# Side-chain substitutions in a minibinder against a DUF3168 domain-containing protein

The target is a DUF3168 domain-containing protein from Phyllobacteriaceae, and the sequence used may represent one domain of it. The site spans several strands, their adjoining loops and part of a helix.

Target sequence: MSAALELQAAIVSALRQAPGLLTALGGPHIYDDVPDTRRPPYVQIGSVETLDWSTGTEEGEEHFVEIAAWSETNGRQAVALLAEAIRLALAALAGPLPGHALVNLSHEATRTEPVSGDRHFRAILSFRAVTEPLAP

Starting binder sequence: SREYVERLYRRYRKYLEEIIRRRRNVSKETRLENLQNFINFLEYKIELLEANPGEEGREELIRMYEELIRLVREEMERIRRE

The two are predicted to dock like this:
């Protein structure tokens, strides 16, 4: 399976196993495709964008993924707590992935923004990962 | 081969330089965690080499990974003093 798919699966698994995050969400409300009827709070995992990161004769890929947290109540503070829980869960994520070494998963940015009309807030966490195929 | 060790060194030096440069308003704690995760990867590579004593260039590779770890720890110390 591709590094991008394995990375996404590992991220989903790490978030669904993070007790602080699950408590804040009230359950494993973590999706790549959010159900139409789902109301905040929940976490959405964005698509993985993959680019070449080969050096010399050594193959590698870099991956960019955004993870969004949505909260309905307590505004900016509530979504900030969700973002911190996501950060902590993914800071502990380690490789290898099936068929791939995970060189690193780095948290590069968090931004928080209001969602118009509903007093909703979302936090968007940006991550970069670098992977290598196993067996060189 | 010395060429292979040198290529890997340049590869992971490049990665270290990238994670140092790519901070976009993240906390000191996050910067340290990103670097620690890179150390964990480098230690994993050493563990694989230690478990496979017949691999060619094993001792040179271990020394290269240890030098990278030293460089990462130096950067972490710099960050702690900020």

The 82-residue binder approaches mainly through two helices. Helix 1 faces target residues Trp53, Glu58, Arg128 and Glu132, while helix 2 follows the strand from Val103 to His107 and reaches Arg87 and Ala91. All structures and effects on binding are computed predictions, not measurements. Each trial is compared with the template, the best design up to that point.

## 1. R11N and E18W

Combining R11N and E18W in helix 1 gives a design that ranks far lower. In the template, binder Arg11 forms a salt bridge with target Glu132 and hydrogen bonds to Thr55 and the backbone of Glu58 and Glu59. Binder Glu18 pairs with target Arg128 and hydrogen bonds to Trp53. Both charges disappear, and the variant cannot be placed reliably, so neither substitution can be singled out.

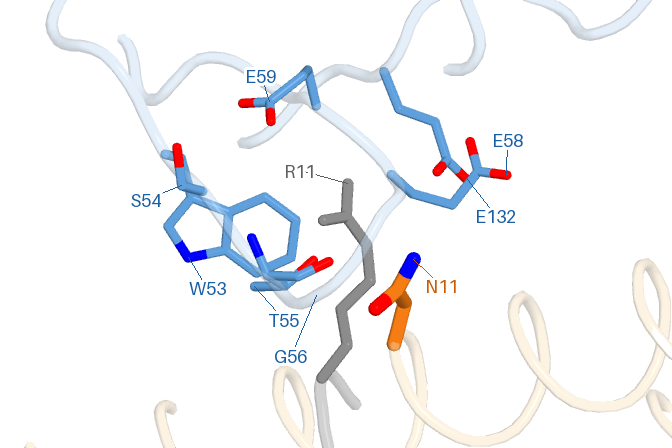
R11N near target Trp53, Thr55, Glu58 and Glu132, with the old side chain gray, the new one orange and target residues blue. Each close-up shows one of several predicted models, with close polar atoms joined by dashes; the text follows the consensus of the predictions, so the two can differ.

## 2. N37K and F41K

N37K with F41K, both in helix 2, is predicted to weaken binding greatly. Binder Asn37 hydrogen bonds to the backbone of target Ala91, and Phe41 rests against target Val103. No dependable complex emerges with the lysines, perhaps because their charges suit this largely nonpolar patch poorly.

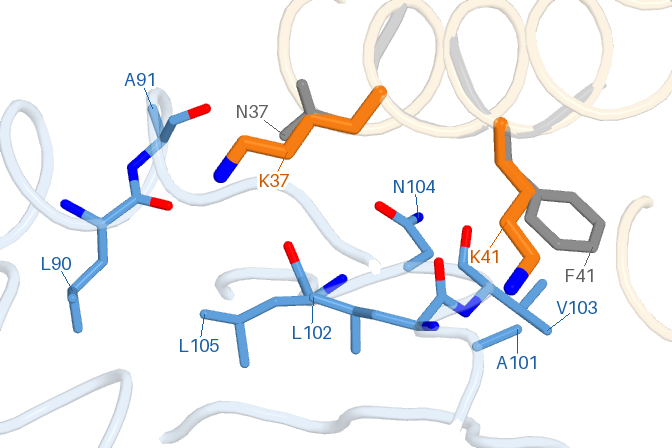
N37K and F41K laid onto the template pose, near target Ala91, Val103 and Asn104.

## 3. F38W

The helix 2 variant F38W is expected to be a much weaker binder. The tryptophan keeps the phenylalanine's contact with target Val103 and adds Asn104. However, binder Glu18 loses target Trp53, and Arg11 loses its hydrogen bond to target Thr55. The larger ring may disturb the seating of helix 1.

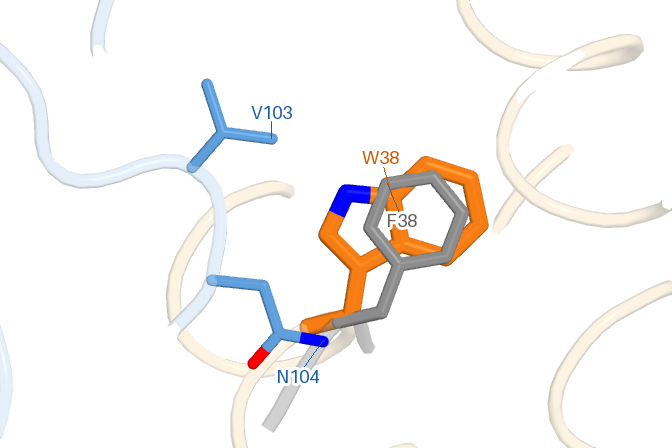
F38W beside target Val103 and Asn104.

## 4. R22K

R22K, in helix 1, ranks lower. Lysine retains the salt bridge to target Glu108, but not the arginine's packing against Phe64, Glu108 and Arg128. Binder hydrogen bonds to target Thr55 and Trp53 also disappear. Positive charge alone therefore seems insufficient, and the broad guanidinium group probably contributes through its shape.

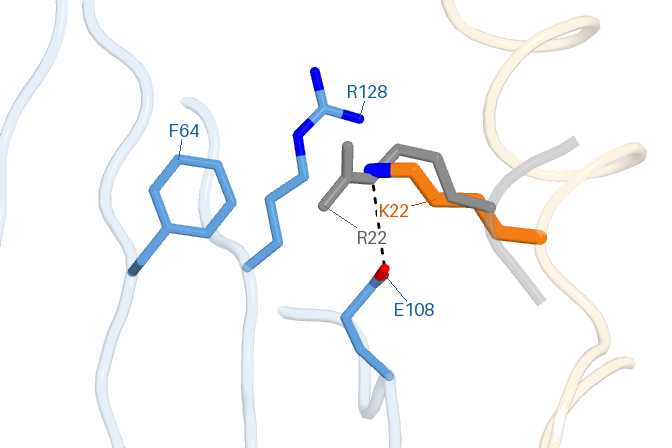
R22K among target Phe64, Glu108 and Arg128.

## 5. N37S

The substitution N37S is predicted to strengthen binding. Binder Asn37 reaches the backbone of target Ala91, whereas serine hydrogen bonds to Asn104 and the backbone of Leu105. Binder Glu33, Phe41 and Tyr44 gain contacts with target Ala91, Ala101 and Leu134, respectively, although helix 1 gives up some contacts. The shorter side chain plausibly lets helix 2 settle against the strand. N37S enters the template.

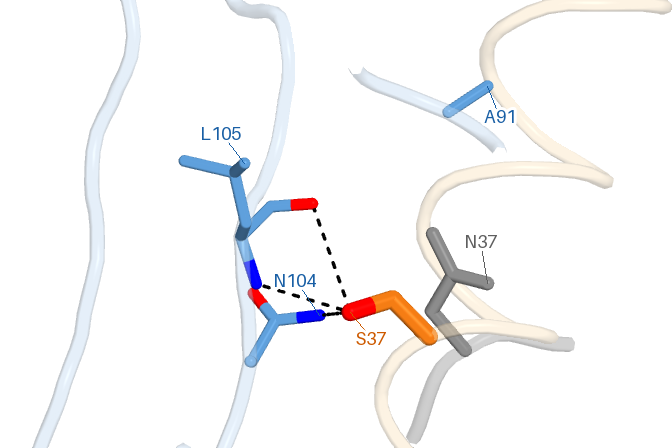
N37S near target Ala91, Asn104 and Leu105.

## 6. E29Q

E29Q, in helix 2, leaves the ranking essentially unchanged and is not kept. Binder Glu29 pairs with target Arg87 but also lies near the like-charged Glu84. Glutamine only grazes Arg87, so the lost attraction and the relieved repulsion may cancel.

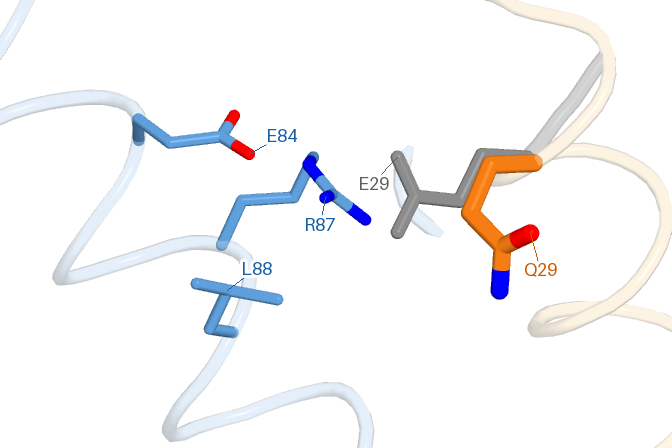
E29Q near target Glu84, Arg87 and Leu88.

## 7. S37V and Y44W

With S37V and Y44W in helix 2, the design ranks far lower. Valine touches target Asn104 but cannot make the serine's side-chain hydrogen bonds. Tryptophan adds target Ala101 to the tyrosine's contacts with Pro96 and Leu134, while binder Phe41 loses Ala101 and Glu29 loses target Arg87. The missing hydroxyl at 37, added bulk or both could be responsible.

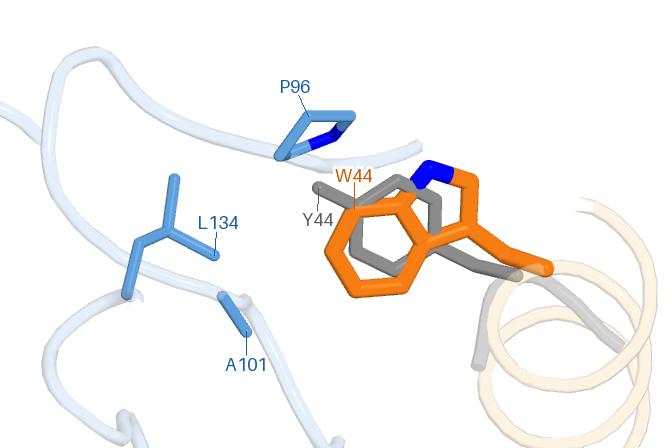
Y44W beside target Pro96, Ala101 and Leu134.

## 8. R11S and N34L

A much weaker binder is expected from R11S with N34L, and no trustworthy pose is found. Serine is too short and lacks the charge to replace binder Arg11 at target Glu132. In helix 2, leucine cannot supply the side-chain hydrogen bond from Asn34 to the backbone of target His107. The two effects cannot be separated.

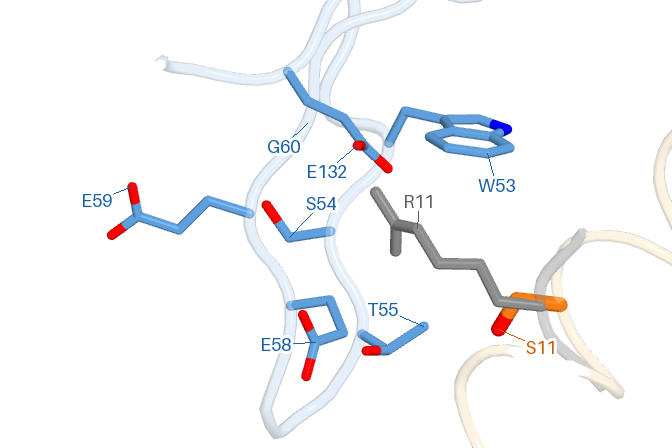
R11S laid onto the template pose, near target Trp53, Glu58, Glu59 and Glu132.

## 9. Y15A and V26Q

The design carrying Y15A and V26Q ranks higher. In helix 1, Tyr15 lies against target Trp53, Val103, Asn104, Arg128 and Val130, whereas alanine touches only Trp53. In the binder's loop, Gln26 exchanges the valine's packing on target His107 and Glu108 for a hydrogen bond to the His107 backbone.

Binder Lys14 and Glu18 regain contact with target Trp53, although Asn34 and Ser37 lose hydrogen bonds to target Asn104. Removing the ring may let helix 1 sit better, or the new loop bond may drive the gain. Both substitutions are carried forward, with their separate contributions unknown.

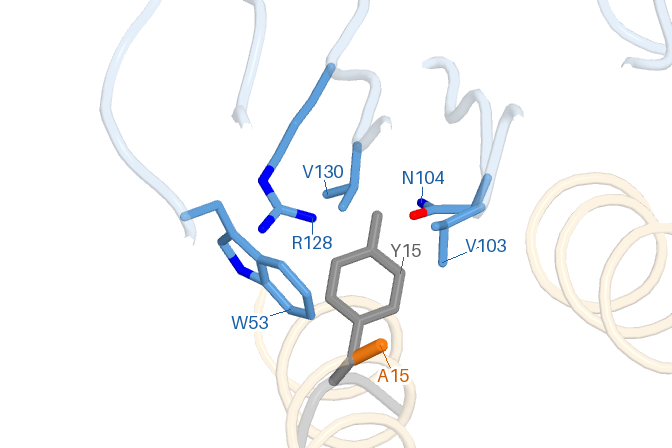
Y15A among target Trp53, Val103, Asn104, Arg128 and Val130.

## 10. Q26H and K45H

Together, Q26H and K45H are predicted to weaken binding. Binder His26 keeps the backbone hydrogen bond to target His107 and adds one to Glu108. In helix 2, Lys45 forms a salt bridge with target Glu132, which the shorter, mostly neutral histidine hardly reaches. That loss, along with lost packing at target Trp53 and Leu134, may outweigh the added hydrogen bonds.

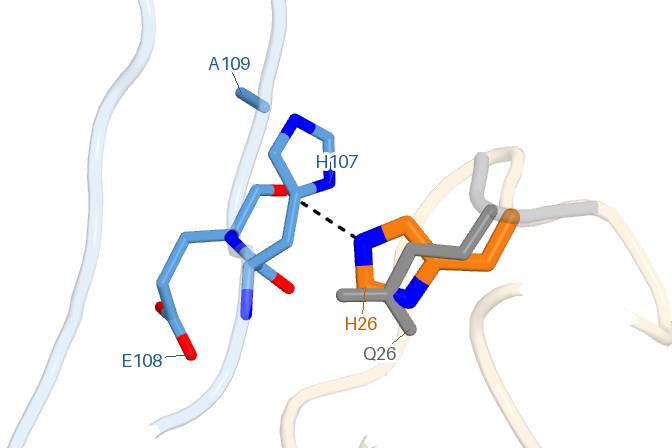
Q26H beside target His107, Glu108 and Ala109.

## 11. Y44F

Y44F ranks about level with the template, which retains tyrosine. Either ring lies against target Pro96 and Leu134, suggesting that the hydroxyl adds little to this nonpolar contact.

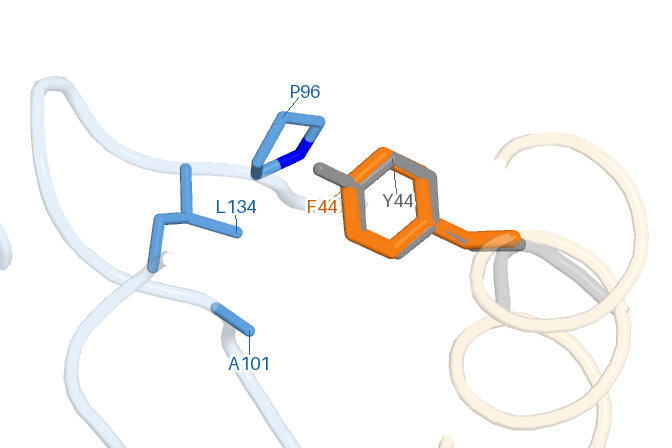
Y44F near target Pro96, Ala101 and Leu134.

## 12. R22Q

R22Q is predicted to weaken binding sharply. Binder Arg22 pairs with target Glu108 and lies against Arg128. In the variant the binder adopts a different pose, with glutamine touching target Ser106 and His107 and hydrogen bonding to the latter's backbone. Taken with R22K, this suggests that both the charge and the shape of arginine matter.

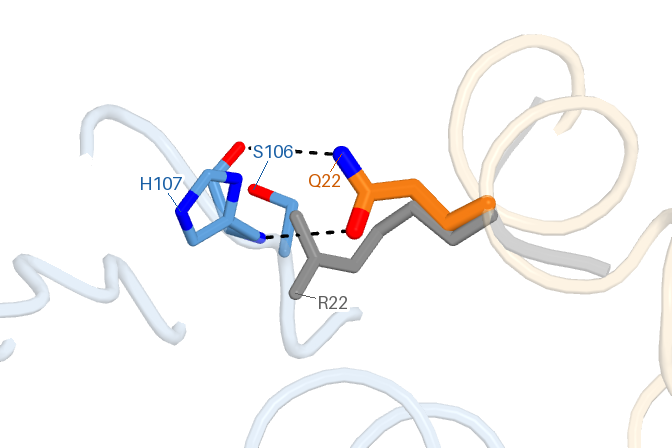
R22Q near target Ser106 and His107, with the template binder laid onto the new pose.

## 13. Y12P

The Y12P variant ranks far lower and yields no reliable complex. Binder Tyr12 both touches and hydrogen bonds to target Glu132. Proline removes that side chain and lacks the backbone NH that a helix needs, so distortion of helix 1 may contribute as much as the lost contact.

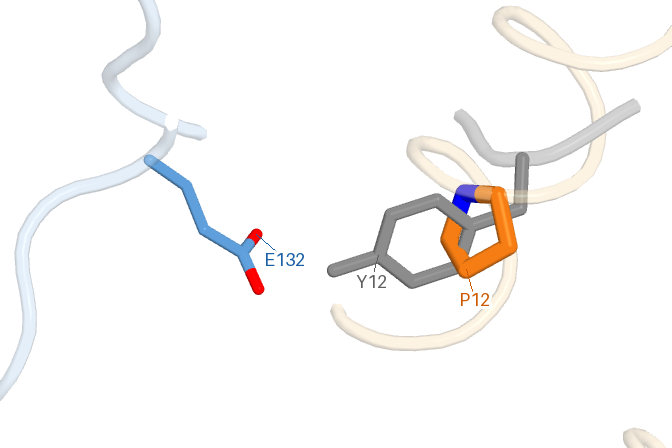
Y12P near target Glu132.

## 14. R11T and E18T

R11T with E18T is expected to give a much weaker binder. Binder Thr11 touches only target Trp53, abandoning the arginine's bonds to Thr55, Glu58, Glu59 and Glu132. Thr18 scarcely reaches target Arg128, the glutamate's salt-bridge partner. Binder Arg7 also releases target Thr57 and Glu58. Short, neutral side chains appear unable to hold helix 1 to this charged surface, though the cost of each is unresolved.

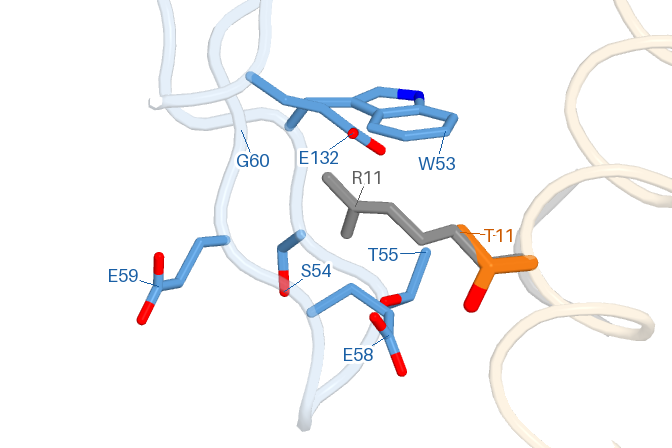
R11T near target Trp53, Thr55, Glu58, Glu59 and Glu132.

## 15. F38H

F38H has no clear effect on the ranking and is not adopted. Histidine trades the phenylalanine's packing against target Val103 for a hydrogen bond to its backbone, and binder Tyr12 gains contact with Val103. Given the F38W result, ring size seems to matter more here than polarity.

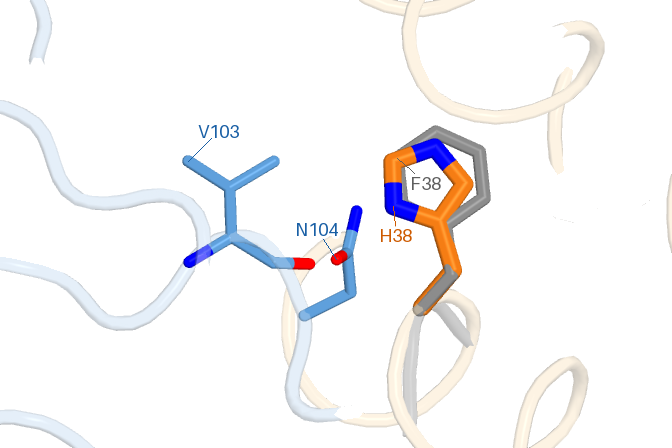
F38H beside target Val103 and Asn104.

## 16. R11V and F41V

The pair R11V and F41V ranks far lower, with no credible placement on the target. Valine cannot reproduce the polar network of binder Arg11. It probably also covers less of the patch under Phe41, formed by target Ala101, Leu102, Val103 and Glu132. Either loss could account for the result.

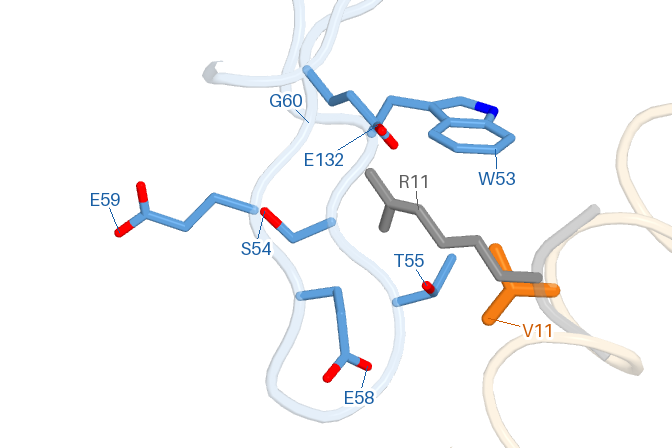
R11V laid onto the template pose, near target Trp53, Thr55, Glu58 and Glu132.

## 17. R7H and E33V

Predicted binding is about the same with R7H and E33V, and the template stands. In helix 1, histidine replaces the arginine's bonds to target Thr57 and Glu58 with hydrogen bonds and packing at Thr55. In helix 2, valine keeps the glutamate's contact with target Ala91 but drops its salt bridge to Arg87. These salt bridges seem dispensable, although opposing effects could be cancelling.

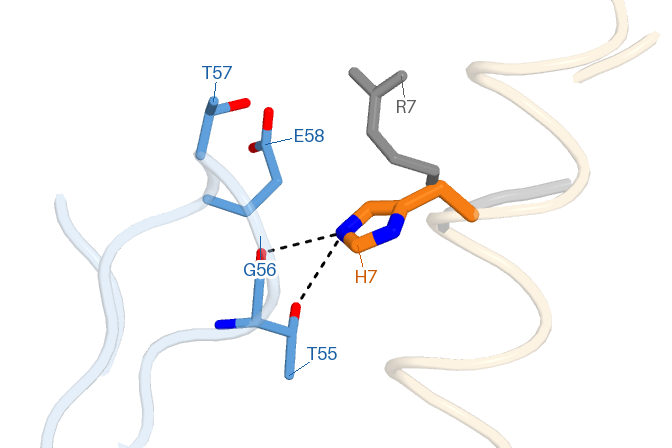
R7H near target Thr55, Thr57 and Glu58.

## 18. N34W

N34W is expected to be a far weaker binder, and its pose cannot be assigned with confidence. Binder Asn34 sits against target Ser106 and hydrogen bonds to the His107 backbone. The bulky indole probably cannot fit so close to the strand or preserve that bond.

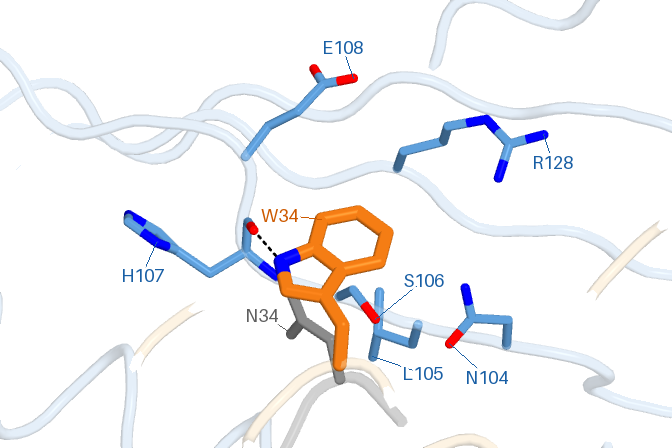
N34W beside the target strand from Asn104 to Glu108 and Arg128.

## Final design and preferences of the target

The best design carries Y15A, V26Q and N37S. It ranks far higher than the starting binder, and its interface is predicted with confidence.

Final binder sequence: SREYVERLYRRYRKALEEIIRRRRNQSKETRLENLQSFINFLEYKIELLEANPGEEGREELIRMYEELIRLVREEMERIRRE

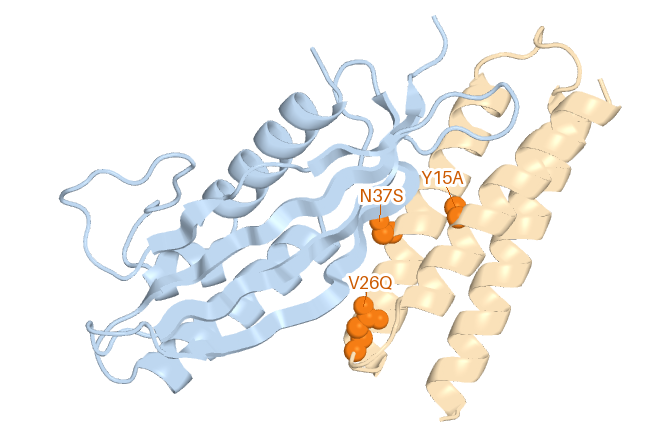
The final complex, with the target pale blue, the binder pale orange and the side chains that differ from the start as orange spheres.

On helix 1, the predictions favor long, charged side chains: Arg11 toward target Glu132 and the loop around Glu58, Glu18 toward target Arg128, and Arg22 toward target Glu108. The evidence is most direct for Arg22, since positions 11 and 18 change only in paired substitutions. Binder Tyr12 and Lys45 also engage target Glu132. Alanine at 15 and glutamine at 26 are favored as a pair.

On helix 2, the predictions favor compact polar residues, Asn34 and Ser37, that bond to the backbone of the target strand. Beyond them, moderately sized rings at 38, 41 and 44 cover target Val103, Ala101, Pro96 and Leu134. Histidine is tolerated at 38 and phenylalanine at 44, and positions 7, 29 and 33 appear permissive.

The predictions disfavor tryptophan at 34 or 38, proline at 12, and lysine or glutamine at 22. Every tested pair that replaces Arg11 or Phe41 also ranks far lower, so both are best retained.